# Fitting an antibody to a mixed hydrophobic and acidic surface of SdhE

The site considered here on the FAD assembly factor SdhE from Reinekea posed a problem of mixed chemistry. Hydrophobic side chains lay among carboxylates on a largely helical surface, so an antibody Fv had to cover the former while leaving the latter with water or polar partners. No binding was measured, and all structures and outcomes came from a predictive model.

Target sequence: MLELDVILLPFTEKRYRDLSPEDQRDYHALINCEDQDLFNWFMEKAVCPDPSIRRMVNLVLEHARQG

Starting Fv: VH: QVQLQESGPGLVKPSETLSLTCTVSGGSVSSSHYVWGWIRQPPGKGLEWIGSITSKRKTSYNPSLKSRVTISVDTSKNQFSLKMNSMTAADTAVYYCARQKLVIETGSGPQISFYFDYWGQGTLVTVSS VL: QSALTQPPSVSGAPGQRVAISCTGSSANIGGVRGVHWYQQLPRTAPKLLIYGNSKRASGVPDRFSGSQSGTSASLVITGLQPEDEADYFCQSGDSSLGAEVFGTGTKVTVL

Modelled complex:
């Protein structure tokens, strides 16, 4: 989905290297989820049941909203 | 400031392939923040989205056109291109390239949607024998 | 495939208020996609006016405003001026088609 590229790639470029090793692992878990699940979580139509992935969704959204 | 300019032939024979190029200046087709799209408008009619491409070459196409459309990007020339096979008189239109940007709602109510913030001037493509 | 429905034309005298409707469905305007608006002056490319339902693009005067409710959206022009005579198009994403969709277009005539 083109939306996922525009949401995720800027975060990967700007934030990924500065994440803790634990956060990097959780980010990898996030990007390996199904595209439809990712899209529904970013649209806030559903909440990810895994707290560590849910935290990463919120970090990515915060970055995308800041510009 | 970002500028987009379409280039290509203004006349195409029926059944042949249209090839158009959009040259981007004041910005980069390699940016992960934007998507690059093609839209067409038959004379006196409305706008029809053809397709779009990301900096990582991921594409999305109008389902009604998908079987005959290819969009590509050339980062070394800062360009993206449209090929459309099997042209007919119904394909006569002004063809625009445009940059797309994602809006994500802040505050109440979620919104995730692309809009077209900068457009080229357009190029008329006539399909005639 | 479905287009967003707009009235073919609206008109008003200079200084008046005109409104342009844009009607879609739950797959586009009524979902999480919202609406964007473009002005097309004669023989020119479309220009972004409103994005994200109600946000004005840079340089767009505040007499242009947008809103969305349910599966419909509206562009309002107050203080109508002769230079506002143009075609206006709404646009949204459609989640069921996986496509960008435009409205049928509205010609604004200044009397």
């Amino acid at each position: 989905m083109l939306e996922l590229d525009v949401i995720l790639l800027p975060f990967t470029e700007k934030r990924y290297r500065d994440l803790s090793p634990e956060d990097q692992r959780d980010y990898h878990a996030l990007i390996n989820c199904e595209d439809q699940d990712l899209f529904n979580w970013f649209m806030e139509k559903a909440v990810c049941p895994d707290p560590s992935i849910r935290r990463m969704v919120n970090l990515v959204l915060e970055h995308a909203r800041q510009g | 400031q970002v500028q987009l300019q379409e280039s290509g032939p203004g006349l195409v024979k029926p059944s042949e392939t249209l090839s158009l190029t959009c040259t981007v200046s004041g910005g980069s087709v390699s940016s992960s923040h934007y998507v690059w799209g093609w839209i067409r408008q038959p004379p006196g009619k409305g706008l029809e989205w053809i397709g779009s491409i990301t900096s990582k070459r991921k594409t999305s196409y109008n389902p009604s056109l998908k079987s005959r459309v290819t969009i590509s990007v050339d980062t070394s020339k800062n360009q993206f291109s449209l090929k459309m096979n099997s042209m007919t008189a119904a394909d006569t239109a002004v063809y625009y390239c445009a940059r797309q940007k994602l809006v994500i709602e802040t505050g109440s109510g979620p919104q995730i949607s692309f809009y077209f913030d900068y457009w080229g001037q357009g190029t008329l493509v006539t399909v005639s024998s | 495939q479905s287009a967003l429905t707009q009235p073919p034309s609206v008109s008003g005298a200079p200084g008046q208020r005109v409104a342009i409707s844009c009607t879609g469905s739950s797959a586009n305007i009524g979902g999480v996609r919202g609406v964007h608006w473009y002005q097309q002056l004669p023989r020119t490319a479309p220009k972004l006016l409103i994005y994200g339902n109600s946000k004005r693009a840079s340089g767009v005067p505040d007499r242009f405003s947008g809103s969305q409710s349910g599966t419909s959206a509206s562009l309002v022009i107050t203080g109508l001026q002769p230079e506002d005579e143009a075609d206006y198009f709404c646009q949204s994403g459609d989640s069921s088609l996986g496509a960008e969709v435009f409205g049928t277009g509205t010609k604004v005539t200044v009397l």

Numbering runs sequentially along each chain, without an antibody numbering scheme. Each mutant was built on the current lead and compared with it.

## CDR-H3 and its neighbouring loops

The first mutant was heavy-chain H33Y/P110A. The histidine had rested on target P10, and the proline on target M43. This pair ranked better and became the current lead. Both contacts survived, the tyrosine also reached target G67, and heavy-chain T106 gained contacts with target E44 and L61 and a hydrogen bond to R65. A larger ring or a repositioned loop may have helped.

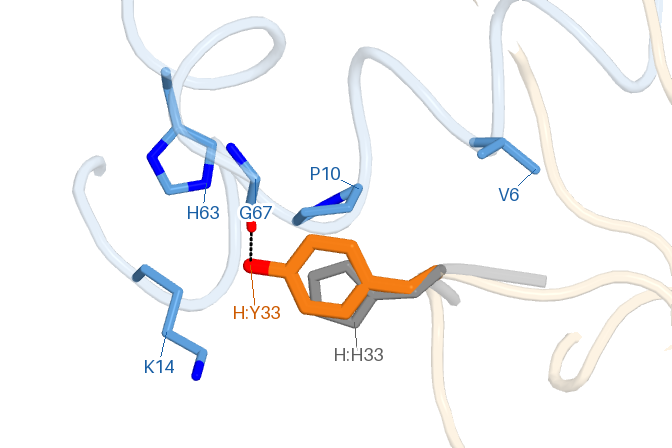
Heavy-chain H33Y near target P10, H63 and G67, with the old side chain gray, the new one orange and target residues blue. In every panel, a dashed line is a polar contact in that particular model; the discussion ignores those that don't recur across predictions.

Heavy-chain L102Y/F114P replaced a leucine lying against target E3, V6 and I7 and a phenylalanine against L2, E3 and V6. The predicted effect was strongly negative. No reliable pose emerged. Tyrosine may have crowded the helix, while proline removed an aromatic surface and constrained the backbone.

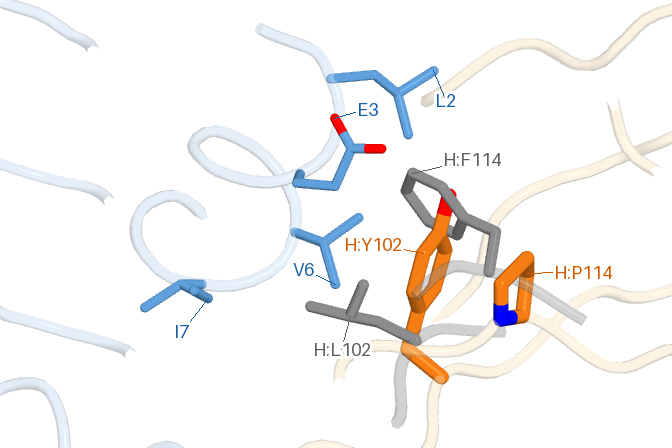
Heavy-chain L102Y/F114P beside target L2, E3, V6 and I7.

Next, heavy-chain S52Y/T54V/S108A was combined with light-chain V32Y. S52 and T54 had grazed target L2, S108 had no lasting contact, and V32 had leaned on target M43. The mutant ranked far worse. It could not be placed confidently, perhaps because a tyrosine lacked room where a small residue had been.

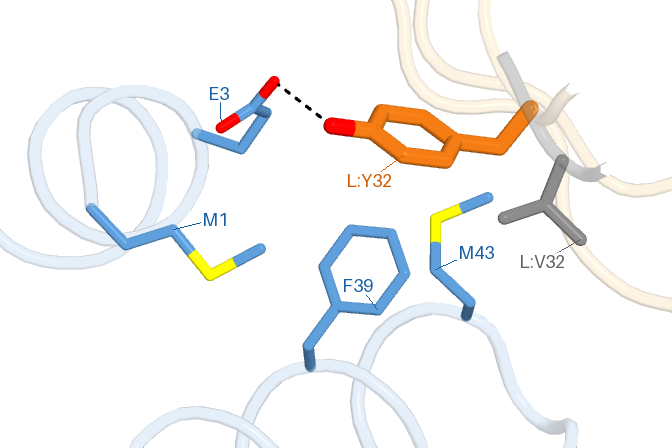
Light-chain V32Y near target E3, F39 and M43.

Heavy-chain A110P/Q111Y with light-chain G31P restored the original proline over target M43 and changed two residues lacking stable contacts. Predicted to improve binding, it became the current lead. P110 now met both target M43 and K45, Y111 brushed M43, and P31 brushed K45, although heavy-chain T106 left target L61. The prolines may have stiffened their loops usefully.

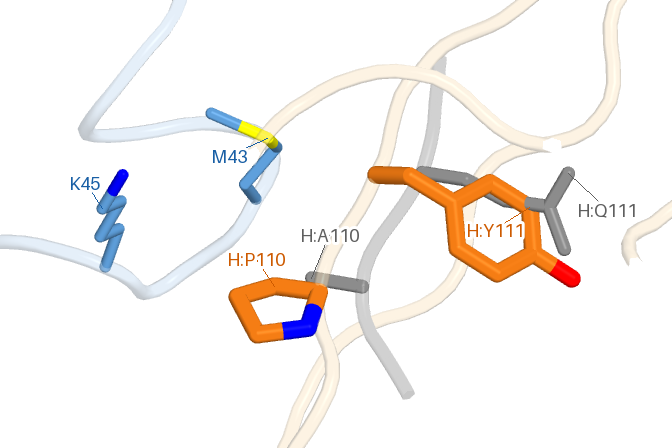
Heavy-chain A110P/Q111Y beside target M43 and K45.

## The edge formed by target D5, L9, P10 and E13

In heavy-chain S32T/Y33L, the serine had covered target L9 and P10 and hydrogen-bonded to E13. The tyrosine had touched target P10 and G67 and, in this lead, hydrogen-bonded to H63. The ranking was essentially unchanged, and the lead was retained. Threonine reproduced the serine's interactions, while leucine kept only P10, suggesting that the tyrosine's longer reach was dispensable.

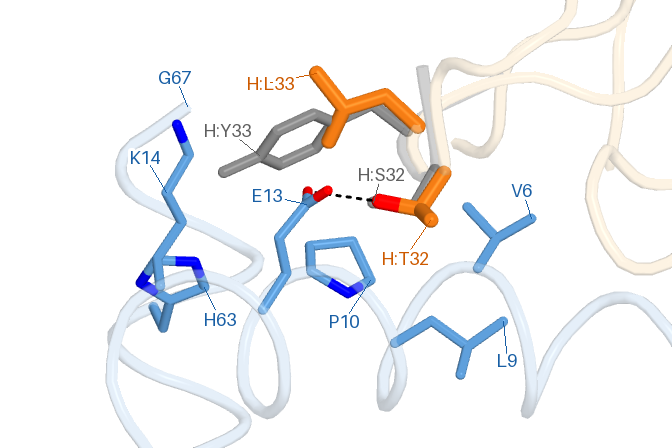
Heavy-chain S32T/Y33L near target L9, P10, E13, H63 and G67.

Heavy-chain S32D/S52T/P110A/Y111F altered that serine again, along with the proline on target M43 and K45 and residues that skimmed L2 and M43. This mutant was expected to be a weaker binder. Packing persisted and grew in places, including T52 against target L2, but D32 put a negative charge beside target E13. Exchanging a hydrogen bond for repulsion was a plausible cause.

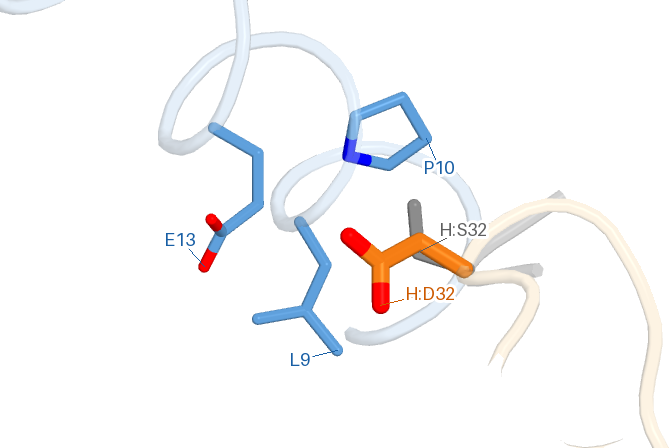
Heavy-chain S32D beside target L9, P10 and E13.

Heavy-chain Y33F/K58Y/E105D/F114L removed the hydroxyl bonded to target H63, a lysine that touched L2 and formed a salt bridge with D5, a glutamate grazing M43, and the ring over L2, E3 and V6. It was predicted to impair binding severely. No dependable pose remained. Since leucine had been tolerated at heavy-chain 33, the lost salt bridge and the smaller residue at 114 were likelier causes.

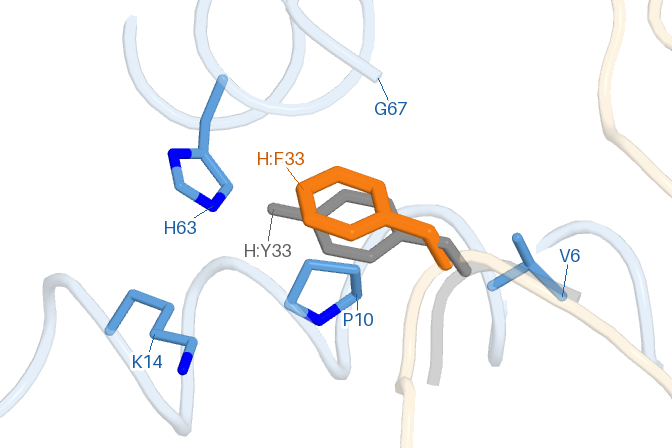
Heavy-chain Y33F near target P10, H63 and G67.

Heavy-chain K58H/L102M/P110R changed the partner of target D5, the leucine on E3, V6 and I7, and the proline on M43 and K45. The combination was expected to reduce affinity. H58 hydrogen-bonded to target D5, as did heavy-chain T54, and R110 bonded to the backbone of target M43 and E44. These gains apparently did not offset the lost salt bridge, the departure of M102 from target E3, and reduced packing on G67, L61 and M43.

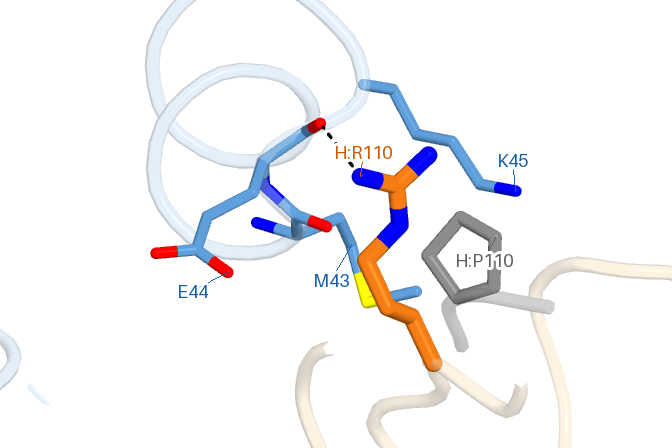
Heavy-chain P110R beside target M43, E44 and K45.

Heavy-chain K56I/K58R/S60K/S113G involved a lysine just reaching target L9 and E13, the lysine paired with D5, a serine on L2, and a serine without steady contact. It ranked worse. Arginine preserved the salt bridge, I56 lay against target D5 and L9, and K60 stayed on L2. However, heavy-chain P110 and light-chain V32 lost target M43, and heavy-chain I112 lost F42. Glycine may have loosened CDR-H3, weakening that side of the interface.

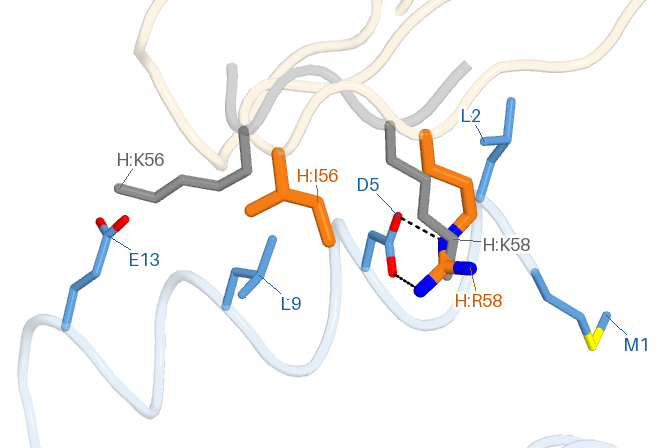
Heavy-chain K58R/K56I near target L2, D5, L9 and E13.

## The surface between target E3 and M43

In heavy-chain T54N/R57K/I104L/I112M, T54 had only brushed target L2 and D5, and R57 had no regular partner. I104 had touched target I7 and L61, and I112 had touched E3, F39, F42 and M43. The predicted effect was positive, making this the current lead. N54 hydrogen-bonded to target D5 and settled on L2, which heavy-chain V35 now also met. L104 moved to target M43, and M112 exchanged F42 for I7. An added polar partner and a flexible hydrophobic side chain may both have contributed.

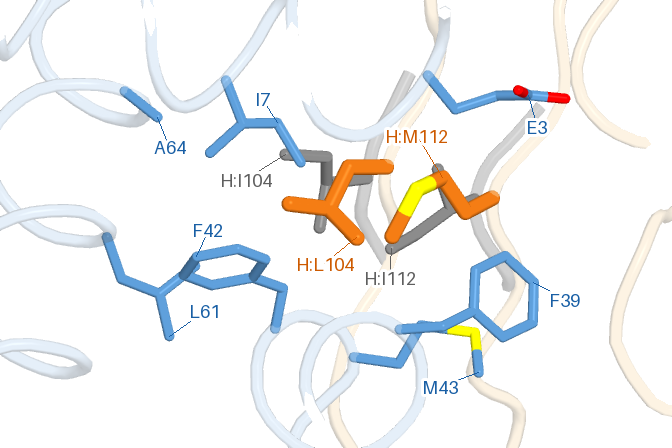
Heavy-chain I112M/I104L among target I7, F39, F42, M43 and L61.

Heavy-chain L102T/E105V with light-chain R33W replaced the leucine on target E3, V6 and I7, the glutamate near M43, and an arginine that lay on F39 and formed a salt bridge with E3. A much weaker binder was expected. The pose became uncertain, plausibly because hydrophobic cover shrank while target E3 lost its countercharge.

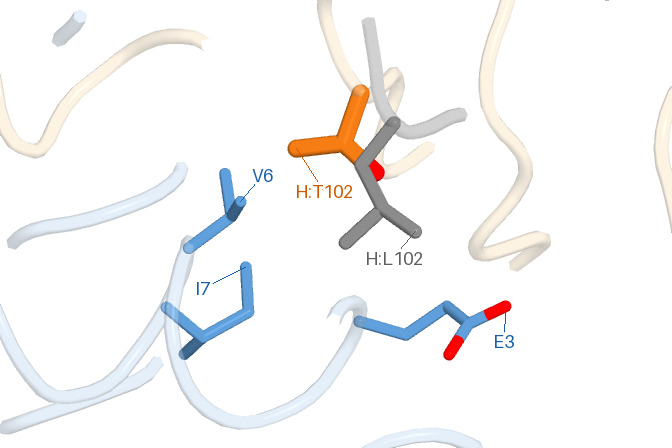
Heavy-chain L102T beside target E3, V6 and I7.

Heavy-chain Y33H/V35Q/T106D was paired with light-chain E100G. Y33 had rested on target P10 and V35 on L2. T106 had touched target M43 and hydrogen-bonded to E44 and R65, while E100 sat near the like charge of E3. This mutant ranked far worse. No convincing pose was found. Any relief of repulsion at target E3 may have been outweighed by an aspartate beside E44 or a polar glutamine against L2.

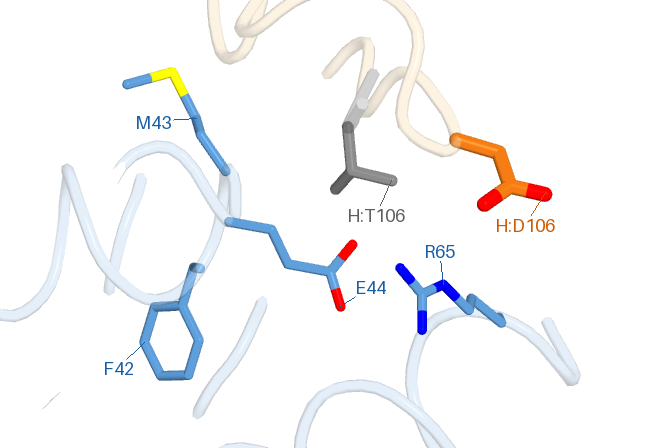
Heavy-chain T106D, laid onto the earlier design's pose, near target M43, E44 and R65.

Heavy-chain L102N/L104Y/T106R changed the leucine over target E3, V6 and I7, the leucine on M43, and the threonine bridging E44 and R65. The model predicted a large loss of affinity. It gave no trustworthy placement. Asparagine was probably poor cover for a hydrophobic patch, and the larger residues may have crowded the loop, with arginine also facing target R65.

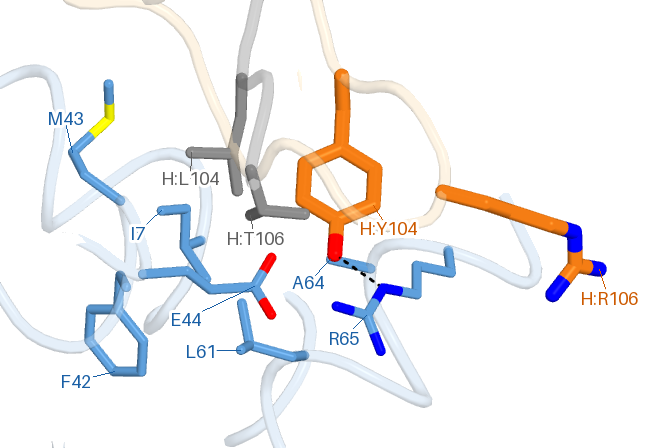
Heavy-chain L104Y/T106R near target I7, M43, E44 and R65.

Heavy-chain S32T/L104I revisited the serine at target L9, P10 and E13 and the leucine on M43. The pair was predicted to impair binding. T32 kept the hydrogen bond, but I104 switched from target M43 to I7, and heavy-chain K56 lost target L9. The earlier tolerance of threonine pointed toward position 104, though neither mutation was tested alone.

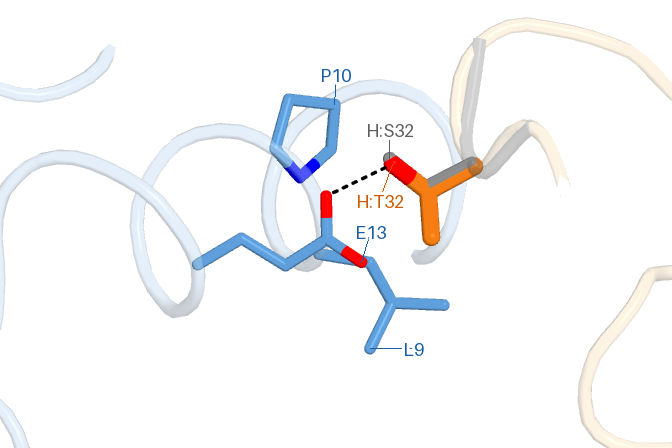
Heavy-chain S32T beside target L9, P10 and E13.

Heavy-chain E105L/G107K replaced a glutamate skimming target M43 and a glycine skimming M43 and E44. The predicted effect was markedly negative. Neither new residue held a contact, heavy-chain L104 and T106 lost target M43, and T106 no longer hydrogen-bonded to E44. The loop may have needed glycine's backbone freedom or the glutamate to keep its shape.

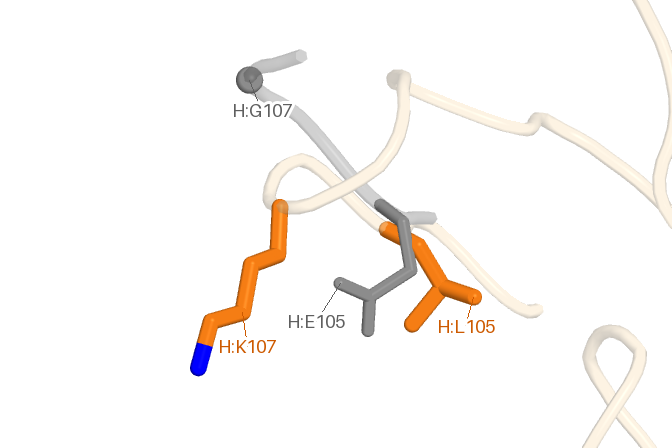
Heavy-chain G107K/E105L, with the old binder laid onto the new pose and no target residue close enough to draw.

## The interface as a whole

The best design carried heavy-chain H33Y/T54N/R57K/I104L/Q111Y/I112M and light-chain G31P. It ranked far better than the starting Fv, and its interface was predicted with confidence.

Final Fv: VH: QVQLQESGPGLVKPSETLSLTCTVSGGSVSSSYYVWGWIRQPPGKGLEWIGSINSKKKTSYNPSLKSRVTISVDTSKNQFSLKMNSMTAADTAVYYCARQKLVLETGSGPYMSFYFDYWGQGTLVTVSS VL: QSALTQPPSVSGAPGQRVAISCTGSSANIGPVRGVHWYQQLPRTAPKLLIYGNSKRASGVPDRFSGSQSGTSASLVITGLQPEDEADYFCQSGDSSLGAEVFGTGTKVTVL

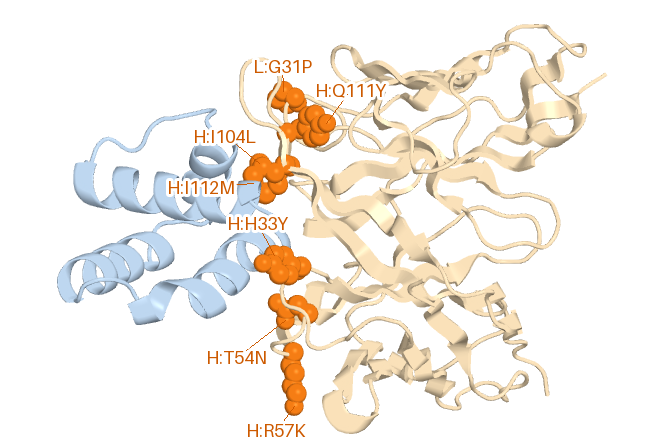
The final complex, with the target pale blue, the binder pale orange and side chains that differ from the start as orange spheres.

Because mutations came in groups, the preferences at individual positions remained inferences. The predictions favored hydrophobic cover of target L2, V6, I7, F39 and M43, supplied by heavy-chain V35, L102, L104, P110, M112 and F114 and light-chain V32. Around it they favored matched polar partners: heavy-chain K58 and N54 for target D5, light-chain R33 for E3, and small hydroxyl residues at heavy-chain 32 for E13 and 106 for E44 and R65. Either tyrosine or leucine at heavy-chain 33 appeared adequate over target P10.

The predictions disfavored mutants that placed acids beside target E13 or E44, removed the salt bridges to E3 or D5, replaced heavy-chain L102 or F114, or put tyrosines at the small heavy-chain 52 and light-chain 32 positions. They also favored preserving the CDR-H3 segment around heavy-chain E105 and G107, which touched the target little but appeared to hold its neighbours against M43.